The nanobody in this run covered a patch of strands and loops on a cyclic nucleotide-binding domain-containing protein from Chryseobacterium, a surface that mixes hydrophobic side chains with polar and acidic ones. All structures and effects on binding described here are computed estimates that have not been tested experimentally.

Target sequence: MIFNEELLLSLGAEMQTYKANEVIFTEGGQPNYFYQIIHGSVKLNNYQEDGREFIHSVPFKGHCFGETFLFSEVPYPINAIALEDSDILRLPKLKFLAF

Starting nanobody: QVQLVESGGGLVQAGGSLRLSCAASGRTDSITLMGWFRQAQGKEREFVATINWNSGRTYYTNSVKGRFTISRDDATNTVYLQMNSLKPEDTAIYYCAALGYDPSGGGYYYNYGYYWGQGTQVTVSS

The two are predicted to dock like this:
Amino acid sequence: MIFNEELLLSLGAEMQTYKANEVIFTEGGQPNYFYQIIHGSVKLNNYQEDGREFIHSVPFKGHCFGETFLFSEVPYPINAIALEDSDILRLPKLKFLAF
Amino acid sequence: QVQLVESGGGLVQAGGSLRLSCAASGRTDSITLMGWFRQAQGKEREFVATINWNSGRTYYTNSVKGRFTISRDDATNTVYLQMNSLKPEDTAIYYCAALGYDPSGGGYYYNYGYYWGQGTQVTVSS
């Protein structure tokens, strides 16, 4: 799902900057935001019990992530980690769900 | 693309136990987590317990902590919910759910979607 940036800003989204390898959210965390990538890329992964990484997908400019988890109280099932310096709009859960 | 087959529901007295099972088939390599939701009459569906398929970590809603245990069998792609010390307020339809990659479920390229079982009734009598 891809939303117009002007629309997201009008709903109260805020631009966040992340450095390469910076964690956006972790498995087990509480879902609080909808995210849409304006610049850069993010990996969505898990670390297995033995420490090996499993990458599910790599969203990039124009892609969103995290919204699926906002409709329940289920903790995040995956990590989101910036792969490069990234600019990402985030919209608080309550404003996204009211929209 | 993922099919879920549930079993184990039924009628049980308060204080009793039940074990639910859910077997996944199809594109099971795309599954990130499996678990259970429940819906009591007149209420919204709520999260009960999940197990992360990649990390092995388990998560529970507060009202079931210490009473319910989720586990998995990797060889059969099956998840179990052991429900002990059952209370009348646990009465609900229990749904098996799987969350996996679903290119049709949201964002243009990378998103996740839920797959649902048919539901199994659990009734706890006083």

Numbering runs sequentially along each chain, not by an antibody scheme. At the start, the binder's CDR2 gathered polar groups around target Glu27, CDR1 rested on target Pro77, the framework covered target Val74 and Pro75, and CDR3 reached target Thr68 and Phe69. Each design was made from the best one so far, called the working design. All mutations were in the binder.

## Design 1: Y59W/Y110N

As a result of Y59W/Y110N, predicted affinity decreased. Binder Tyr59 had hydrogen-bonded to target Glu27, and binder Tyr110 had rested against target Ser57 and Pro59. Tryptophan lacks the hydroxyl and asparagine the ring, but the variant could not be placed reliably, leaving the cause open.

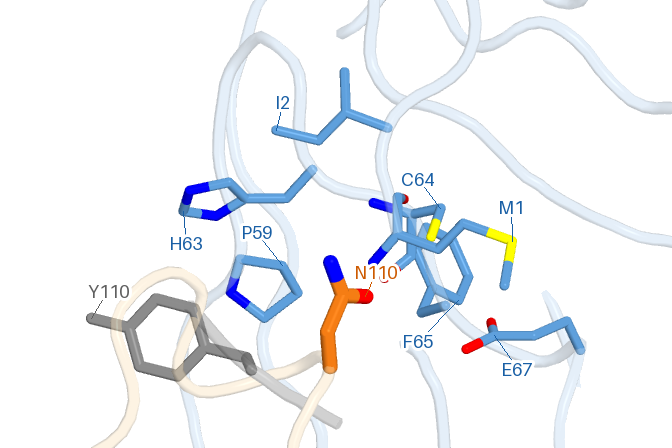
Y110N laid onto the earlier pose near target Pro59, His63 and Glu67, with the old side chain gray, the new one orange and target residues blue. The close-ups each come from a single predicted structure, whose polar contacts are dashed; a bond that most other predictions lack is treated as absent in the text.

## Design 2: T32L/Y108R

The binder with T32L/Y108R was a stronger predicted hit and became the working design. Binder Thr32 had touched only target Pro77, whereas the longer, nonpolar leucine also reached His56 and Ile78. Binder Arg108 gave up the tyrosine's contact with target Ile2 and found no lasting partner. Better hydrophobic packing is a plausible explanation, though neither mutation was tested alone.

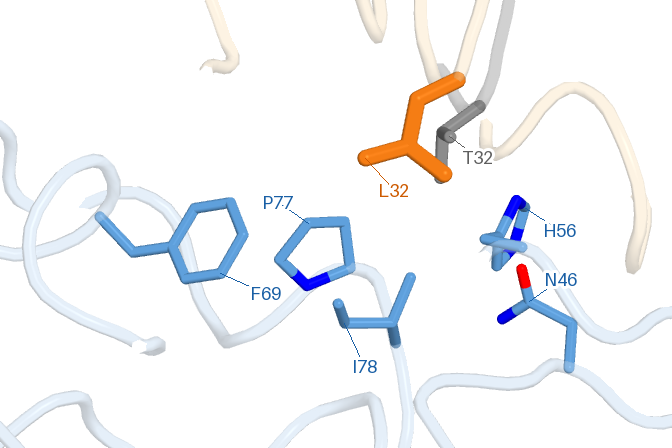
T32L beside target His56, Pro77 and Ile78.

## Design 3: N54S/Y59I

In silico, the N54S/Y59I variant's affinity fell far below the working design's, and no dependable pose emerged. Serine shortened a side chain that had lain against target Asn46 and Phe54, while isoleucine could not reproduce binder Tyr59's hydrogen bond to target Glu27. Either loss could have mattered.

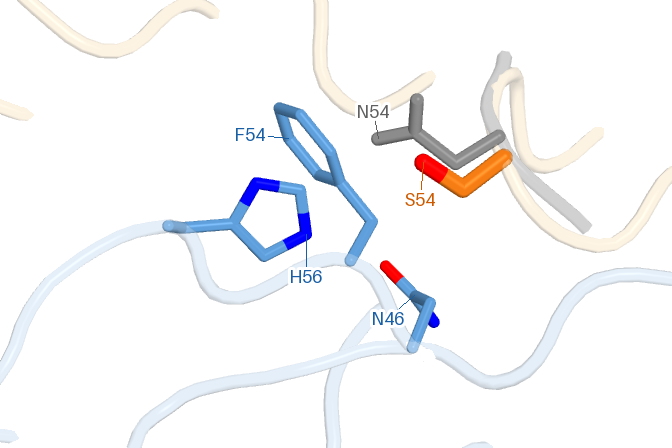
N54S beside target Asn46, Phe54 and His56.

## Design 4: L32Y/L33M/Y110H

Against the working design, L32Y/L33M/Y110H lost on predicted affinity. Binder Tyr32 kept target His56 but let go of Pro77 and Ile78, while binder Met33 stayed on target Pro77. Binder His110 traded target Ser57 for a hydrogen bond to Glu67. That apparently did not offset the losses, which included binder Tyr59's bond to target Glu27.

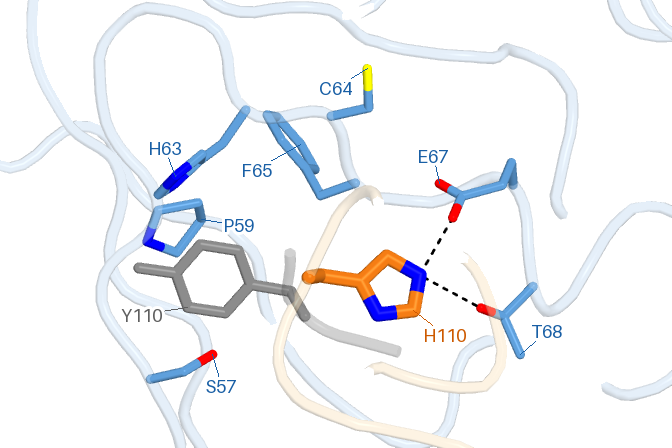
Y110H near target Ser57 and Glu67.

## Design 5: D29S/N54H/Y110R

The D29S/N54H/Y110R mutant looked like an improvement in the model and was carried forward. Binder His54 kept the asparagine's contacts with target Asn46 and Phe54 and added His56, a setting that plausibly suits a flat, polar ring. Binder Ser29 and Arg110 had no stable partners, although both mutations made the net charge more positive. The gain came despite binder Arg57 losing its salt bridge to target Glu27.

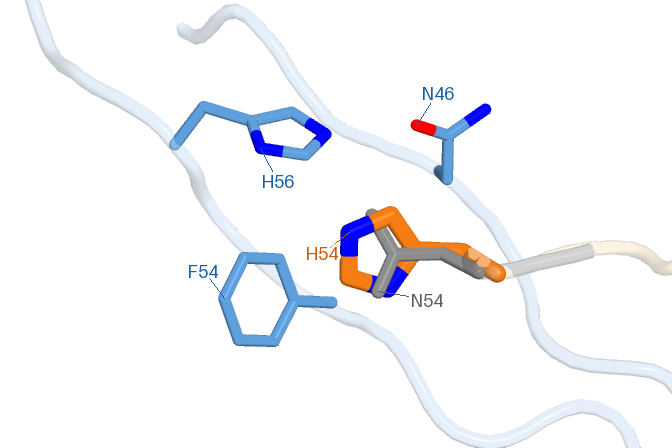
N54H among target Asn46, Phe54 and His56.

## Design 6: L32I/H54N/R108Y

With L32I/H54N/R108Y, computed affinity dropped. Binder Ile32 gained target His56 but lost Ile78, and the restored binder Asn54 no longer reached target His56. Binder Tyr108 found target Phe60 and His63, but binder Tyr59 came away from target Glu27, which may have outweighed the new packing.

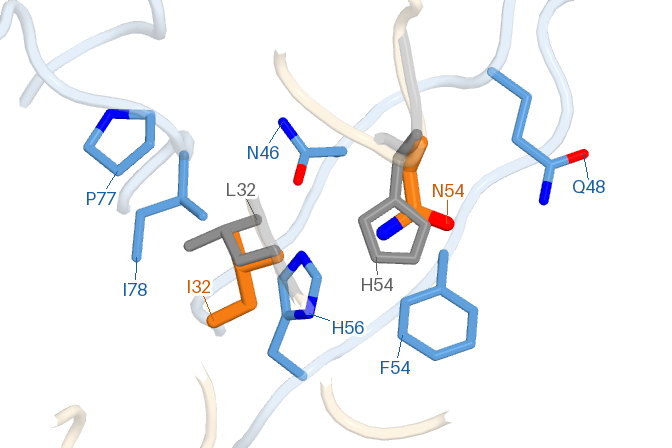
H54N and L32I near target Phe54, His56, Pro77 and Ile78.

## Design 7: T50K/S55E/L99A

The binder with T50K/S55E/L99A was a far weaker predicted hit, with no trustworthy pose. Glutamate replaced binder Ser55, a hydrogen-bond partner of target Glu27, and would be expected to repel it. Lysine put a charge where binder Thr50 had met target Val74, and alanine trimmed the leucine that had touched target Phe69.

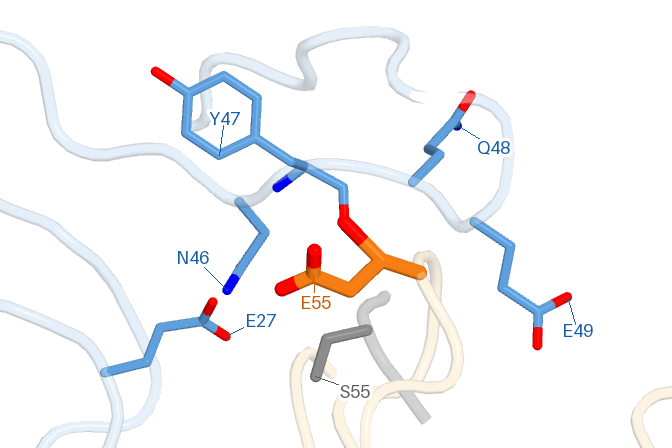
S55E near target Glu27, Asn46 and Glu49.

## Design 8: L99V/Y112M/G113K

In silico, L99V/Y112M/G113K improved affinity and became the working design. Binder Val99 still touched target Phe69, and binder Lys113 made no persistent contact. Binder Tyr112 had hydrogen-bonded to target His56 and, through its backbone, Thr68, whereas Met112 packed against target Thr68 and Phe69. A flexible, nonpolar chain may fit there better, though binder Leu32 also regained target His56.

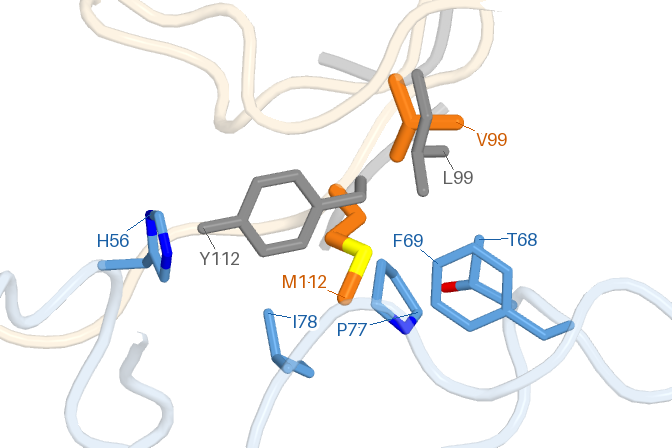
Y112M and L99V near target His56, Thr68 and Phe69.

## Design 9: L33A

Against the working design, L33A lost heavily on predicted affinity. Binder Leu33 had lain against target Pro77, which alanine only grazed. Binder Asn52 gained packing against that proline but lost its hydrogen bond to the proline's backbone, so the cost may have come partly from disturbing a neighbor.

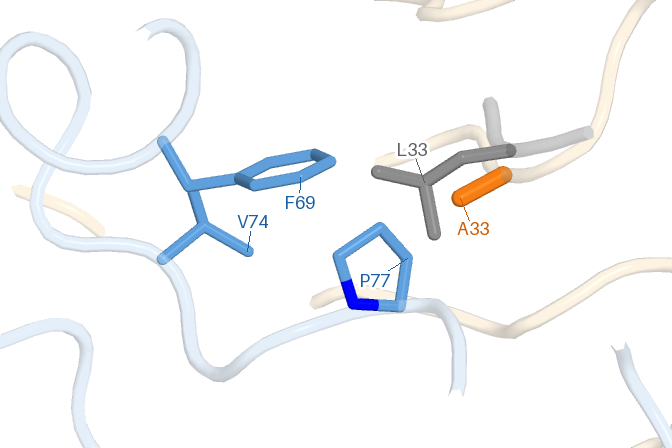
L33A near target Val74 and Pro77.

## Design 10: L33F/T50S/Y109N

The L33F/T50S/Y109N mutant looked like a large step backward in the model. Binder Phe33 reached target Val74 as well as Pro77, while binder Ser50 lost the threonine's faint touch on Val74. Binder Asn109 gained a hydrogen bond to target His63 but gave up the tyrosine's contact with Val58, and binder Val99 left target Phe69. The lost nonpolar contacts may have counted for more than the gains.

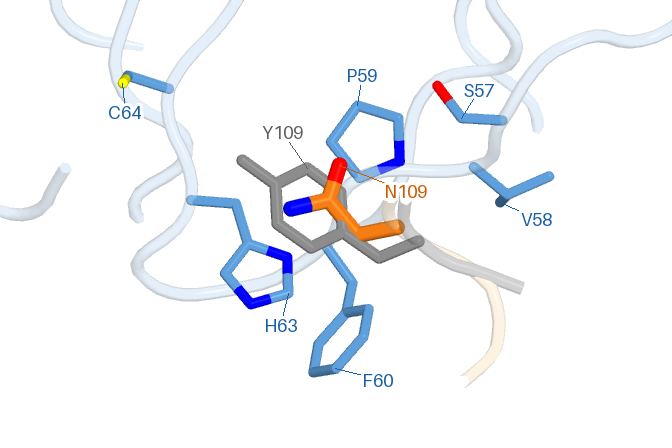
Y109N beside target Val58, Pro59 and His63.

## Design 11: Y59W/R108T

As a result of Y59W/R108T, predicted affinity declined. Binder Thr108 kept the arginine's packing and backbone-to-backbone hydrogen bond with target Val58. Binder Trp59 still covered target Gly28 and Pro75 but lost Glu27, making the missing tyrosine hydroxyl the likelier cause.

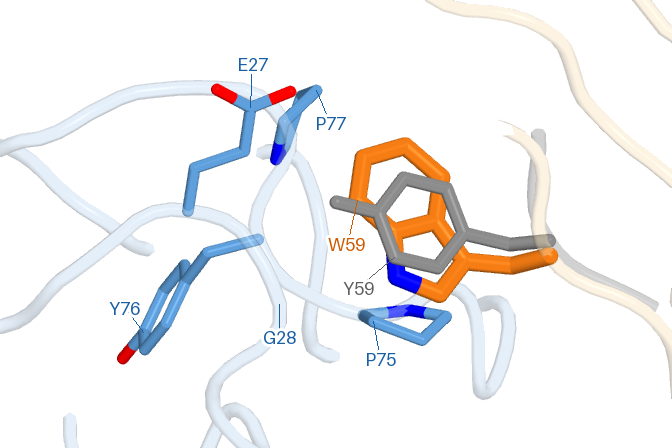
Y59W beside target Glu27, Gly28 and Pro75.

## Design 12: N52Q

The binder with N52Q was a comparable predicted hit, and the working design stayed. The longer amide kept its hydrogen bond to the backbone of target Pro77 and swapped the one to Glu27 for one to Asn46, apparently an even exchange.

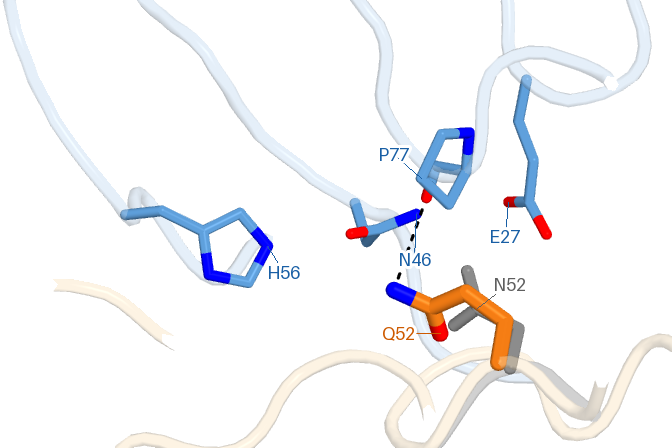
N52Q among target Glu27, Asn46 and Pro77.

## Design 13: Y101A

In silico, the Y101A variant's affinity improved, and it was carried forward. Binder Tyr101 had pressed against target His56 and Ser57, whereas alanine just brushed His56. Binder Met112 shifted from target Thr68 to Leu44, and binder Phe47 and Thr50 regained target Glu73 and Val74, respectively. Removing the ring may have let the interface settle, even though binder Asn52 lost its bond to target Glu27.

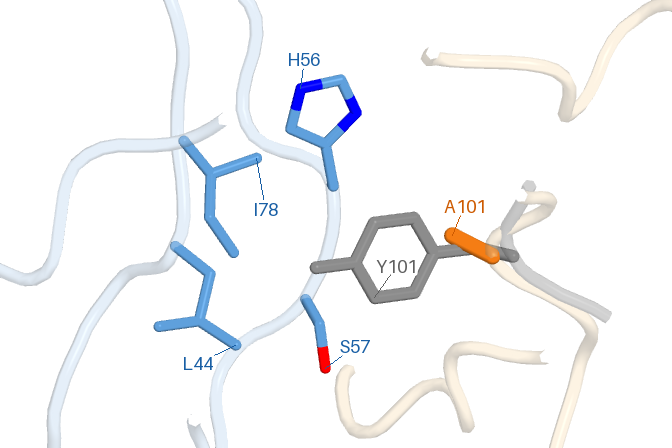
Y101A near target Leu44, His56 and Ser57.

## Design 14: L33A/W53L

Against the working design, L33A/W53L won on predicted affinity and took its place. Binder Ala33 again only skimmed target Pro77, and position 53 had no consistent contact before or after. This time binder Asn52 kept its bond to the Pro77 backbone, binder Val99 moved from target Phe69 onto Pro77, and binder Phe37 reached target Phe71. The contrast with design 9 suggests that W53L, the earlier Y101A, or both changed what position 33 needed.

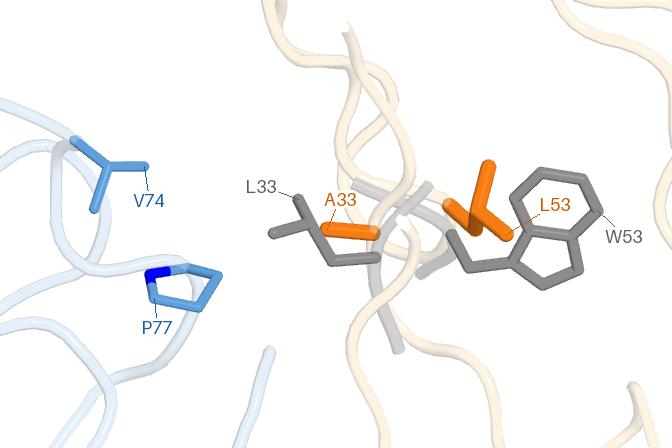
L33A and W53L with target Val74 and Pro77.

## Design 15: H54D/R108P

The H54D/R108P mutant looked like a severe setback in the model, which found no convincing pose. Aspartate replaced the ring lying against target Asn46, Phe54 and His56 with a small charged group. Proline has no backbone NH and restricts the chain, so it could have disrupted binder Arg108's backbone pairing with target Val58.

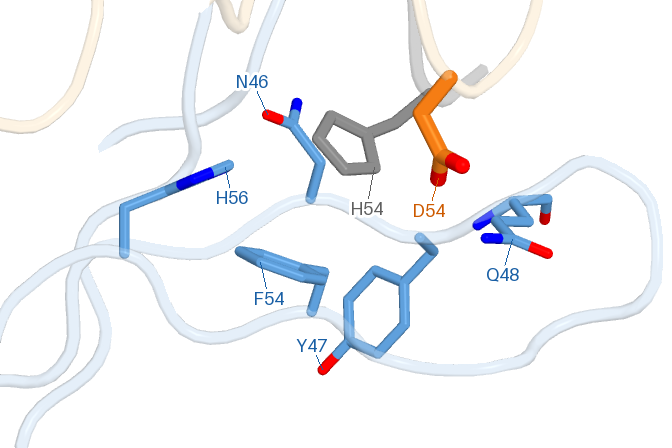
H54D laid onto the earlier pose near target Asn46, Phe54 and His56.

## Design 16: N52K/R108Y/Y109H

With N52K/R108Y/Y109H, computed affinity fell steeply and the pose became uncertain. Lysine replaced the compact amide bonded to the backbone of target Pro77, while the other mutations altered the CDR3 stretch along target Val58, Pro59 and His63. Their effects could not be separated.

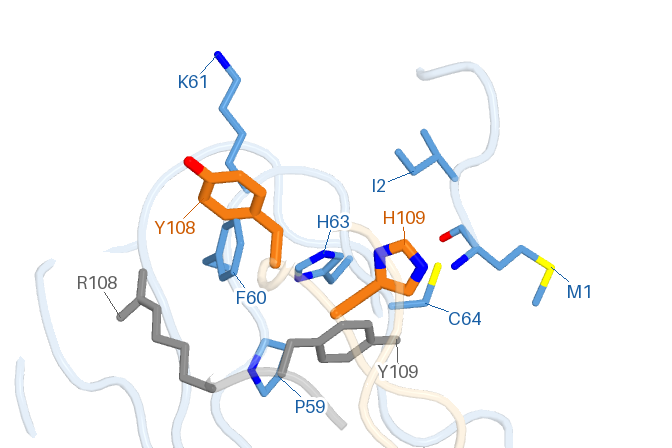
Y109H and R108Y laid onto the earlier pose near target Pro59, Phe60 and His63.

## Design 17: N52D/Y59H/R108W

The binder with N52D/Y59H/R108W was a much weaker predicted hit, again without a reliable pose. Aspartate brought a negative charge toward target Glu27 and could not donate the asparagine's hydrogen bond to the Pro77 backbone. Histidine may have been too short to replace binder Tyr59, and tryptophan added bulk near target Val58.

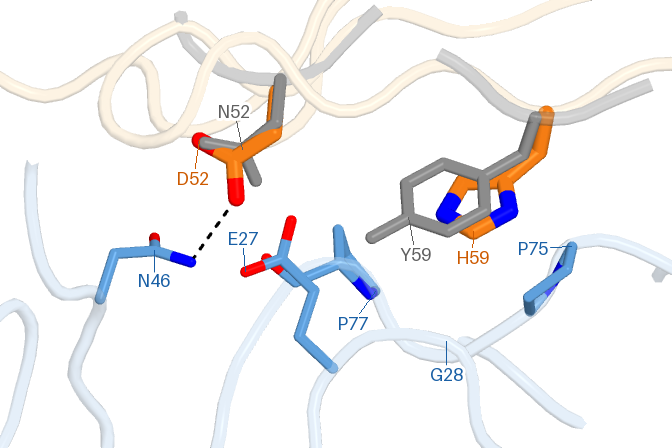
N52D and Y59H near target Glu27, Pro75 and Pro77.

## Design 18: L32Y

In silico, the L32Y variant's affinity declined sharply. Tyrosine touched target His56, Pro77 and Ile78 just as leucine had, so local contacts did not explain the drop. However, binder Phe37, Tyr114 and Trp116 all lost target Phe71, suggesting that the larger side chain shifted the whole binder.

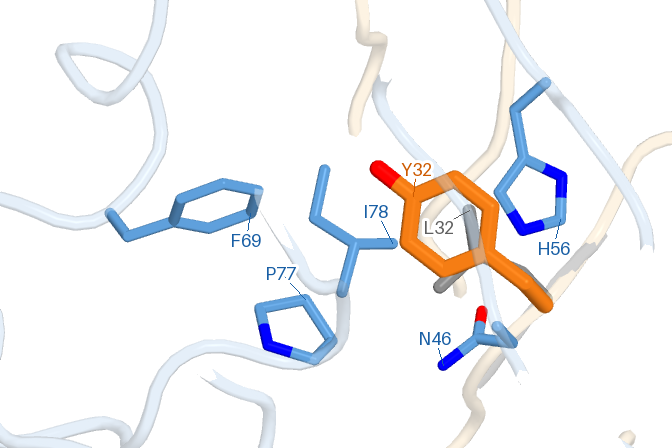
L32Y beside target His56, Pro77 and Ile78.

## What the predictions favor

Design 14 was the best overall, with a confidently modeled interface and far better predicted binding than the start. It carried D29S/T32L/L33A/W53L/N54H/L99V/Y101A/Y108R/Y110R/Y112M/G113K.

Final nanobody: QVQLVESGGGLVQAGGSLRLSCAASGRTSSILAMGWFRQAQGKEREFVATINLHSGRTYYTNSVKGRFTISRDDATNTVYLQMNSLKPEDTAIYYCAAVGADPSGGGRYRNMKYYWGQGTQVTVSS

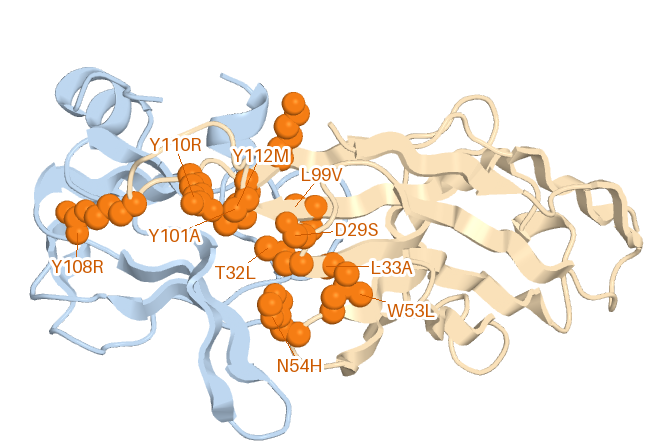
The final complex, with the target pale blue, the binder pale orange and side chains that differ from the start as orange spheres.

Around target Glu27, the predictions favored neutral hydrogen-bond donors: binder Ser55, Tyr59 and an amide at 52 bonded to the target's Pro77 backbone. Across target His56, Pro77 and Ile78 they favored leucine at binder position 32, with histidine at 54 against target Phe54 and alanine at 101. Binder Met112 suited the patch around target Leu44, Phe69 and Ile78. Binder aromatics at 37, 47, 114 and 116 covered target Phe71 through Pro75, while the backbone of binder Arg108 and the ring of Tyr109 held target Val58 and Pro59.

Most of these preferences were inferred from combined mutations, and alanine at binder position 33 helped or hurt depending on the changes that accompanied it. The predictions argued against replacing binder Tyr59, putting acidic residues at 52, 54 or 55, proline at 108, or tyrosine at 32 or 101.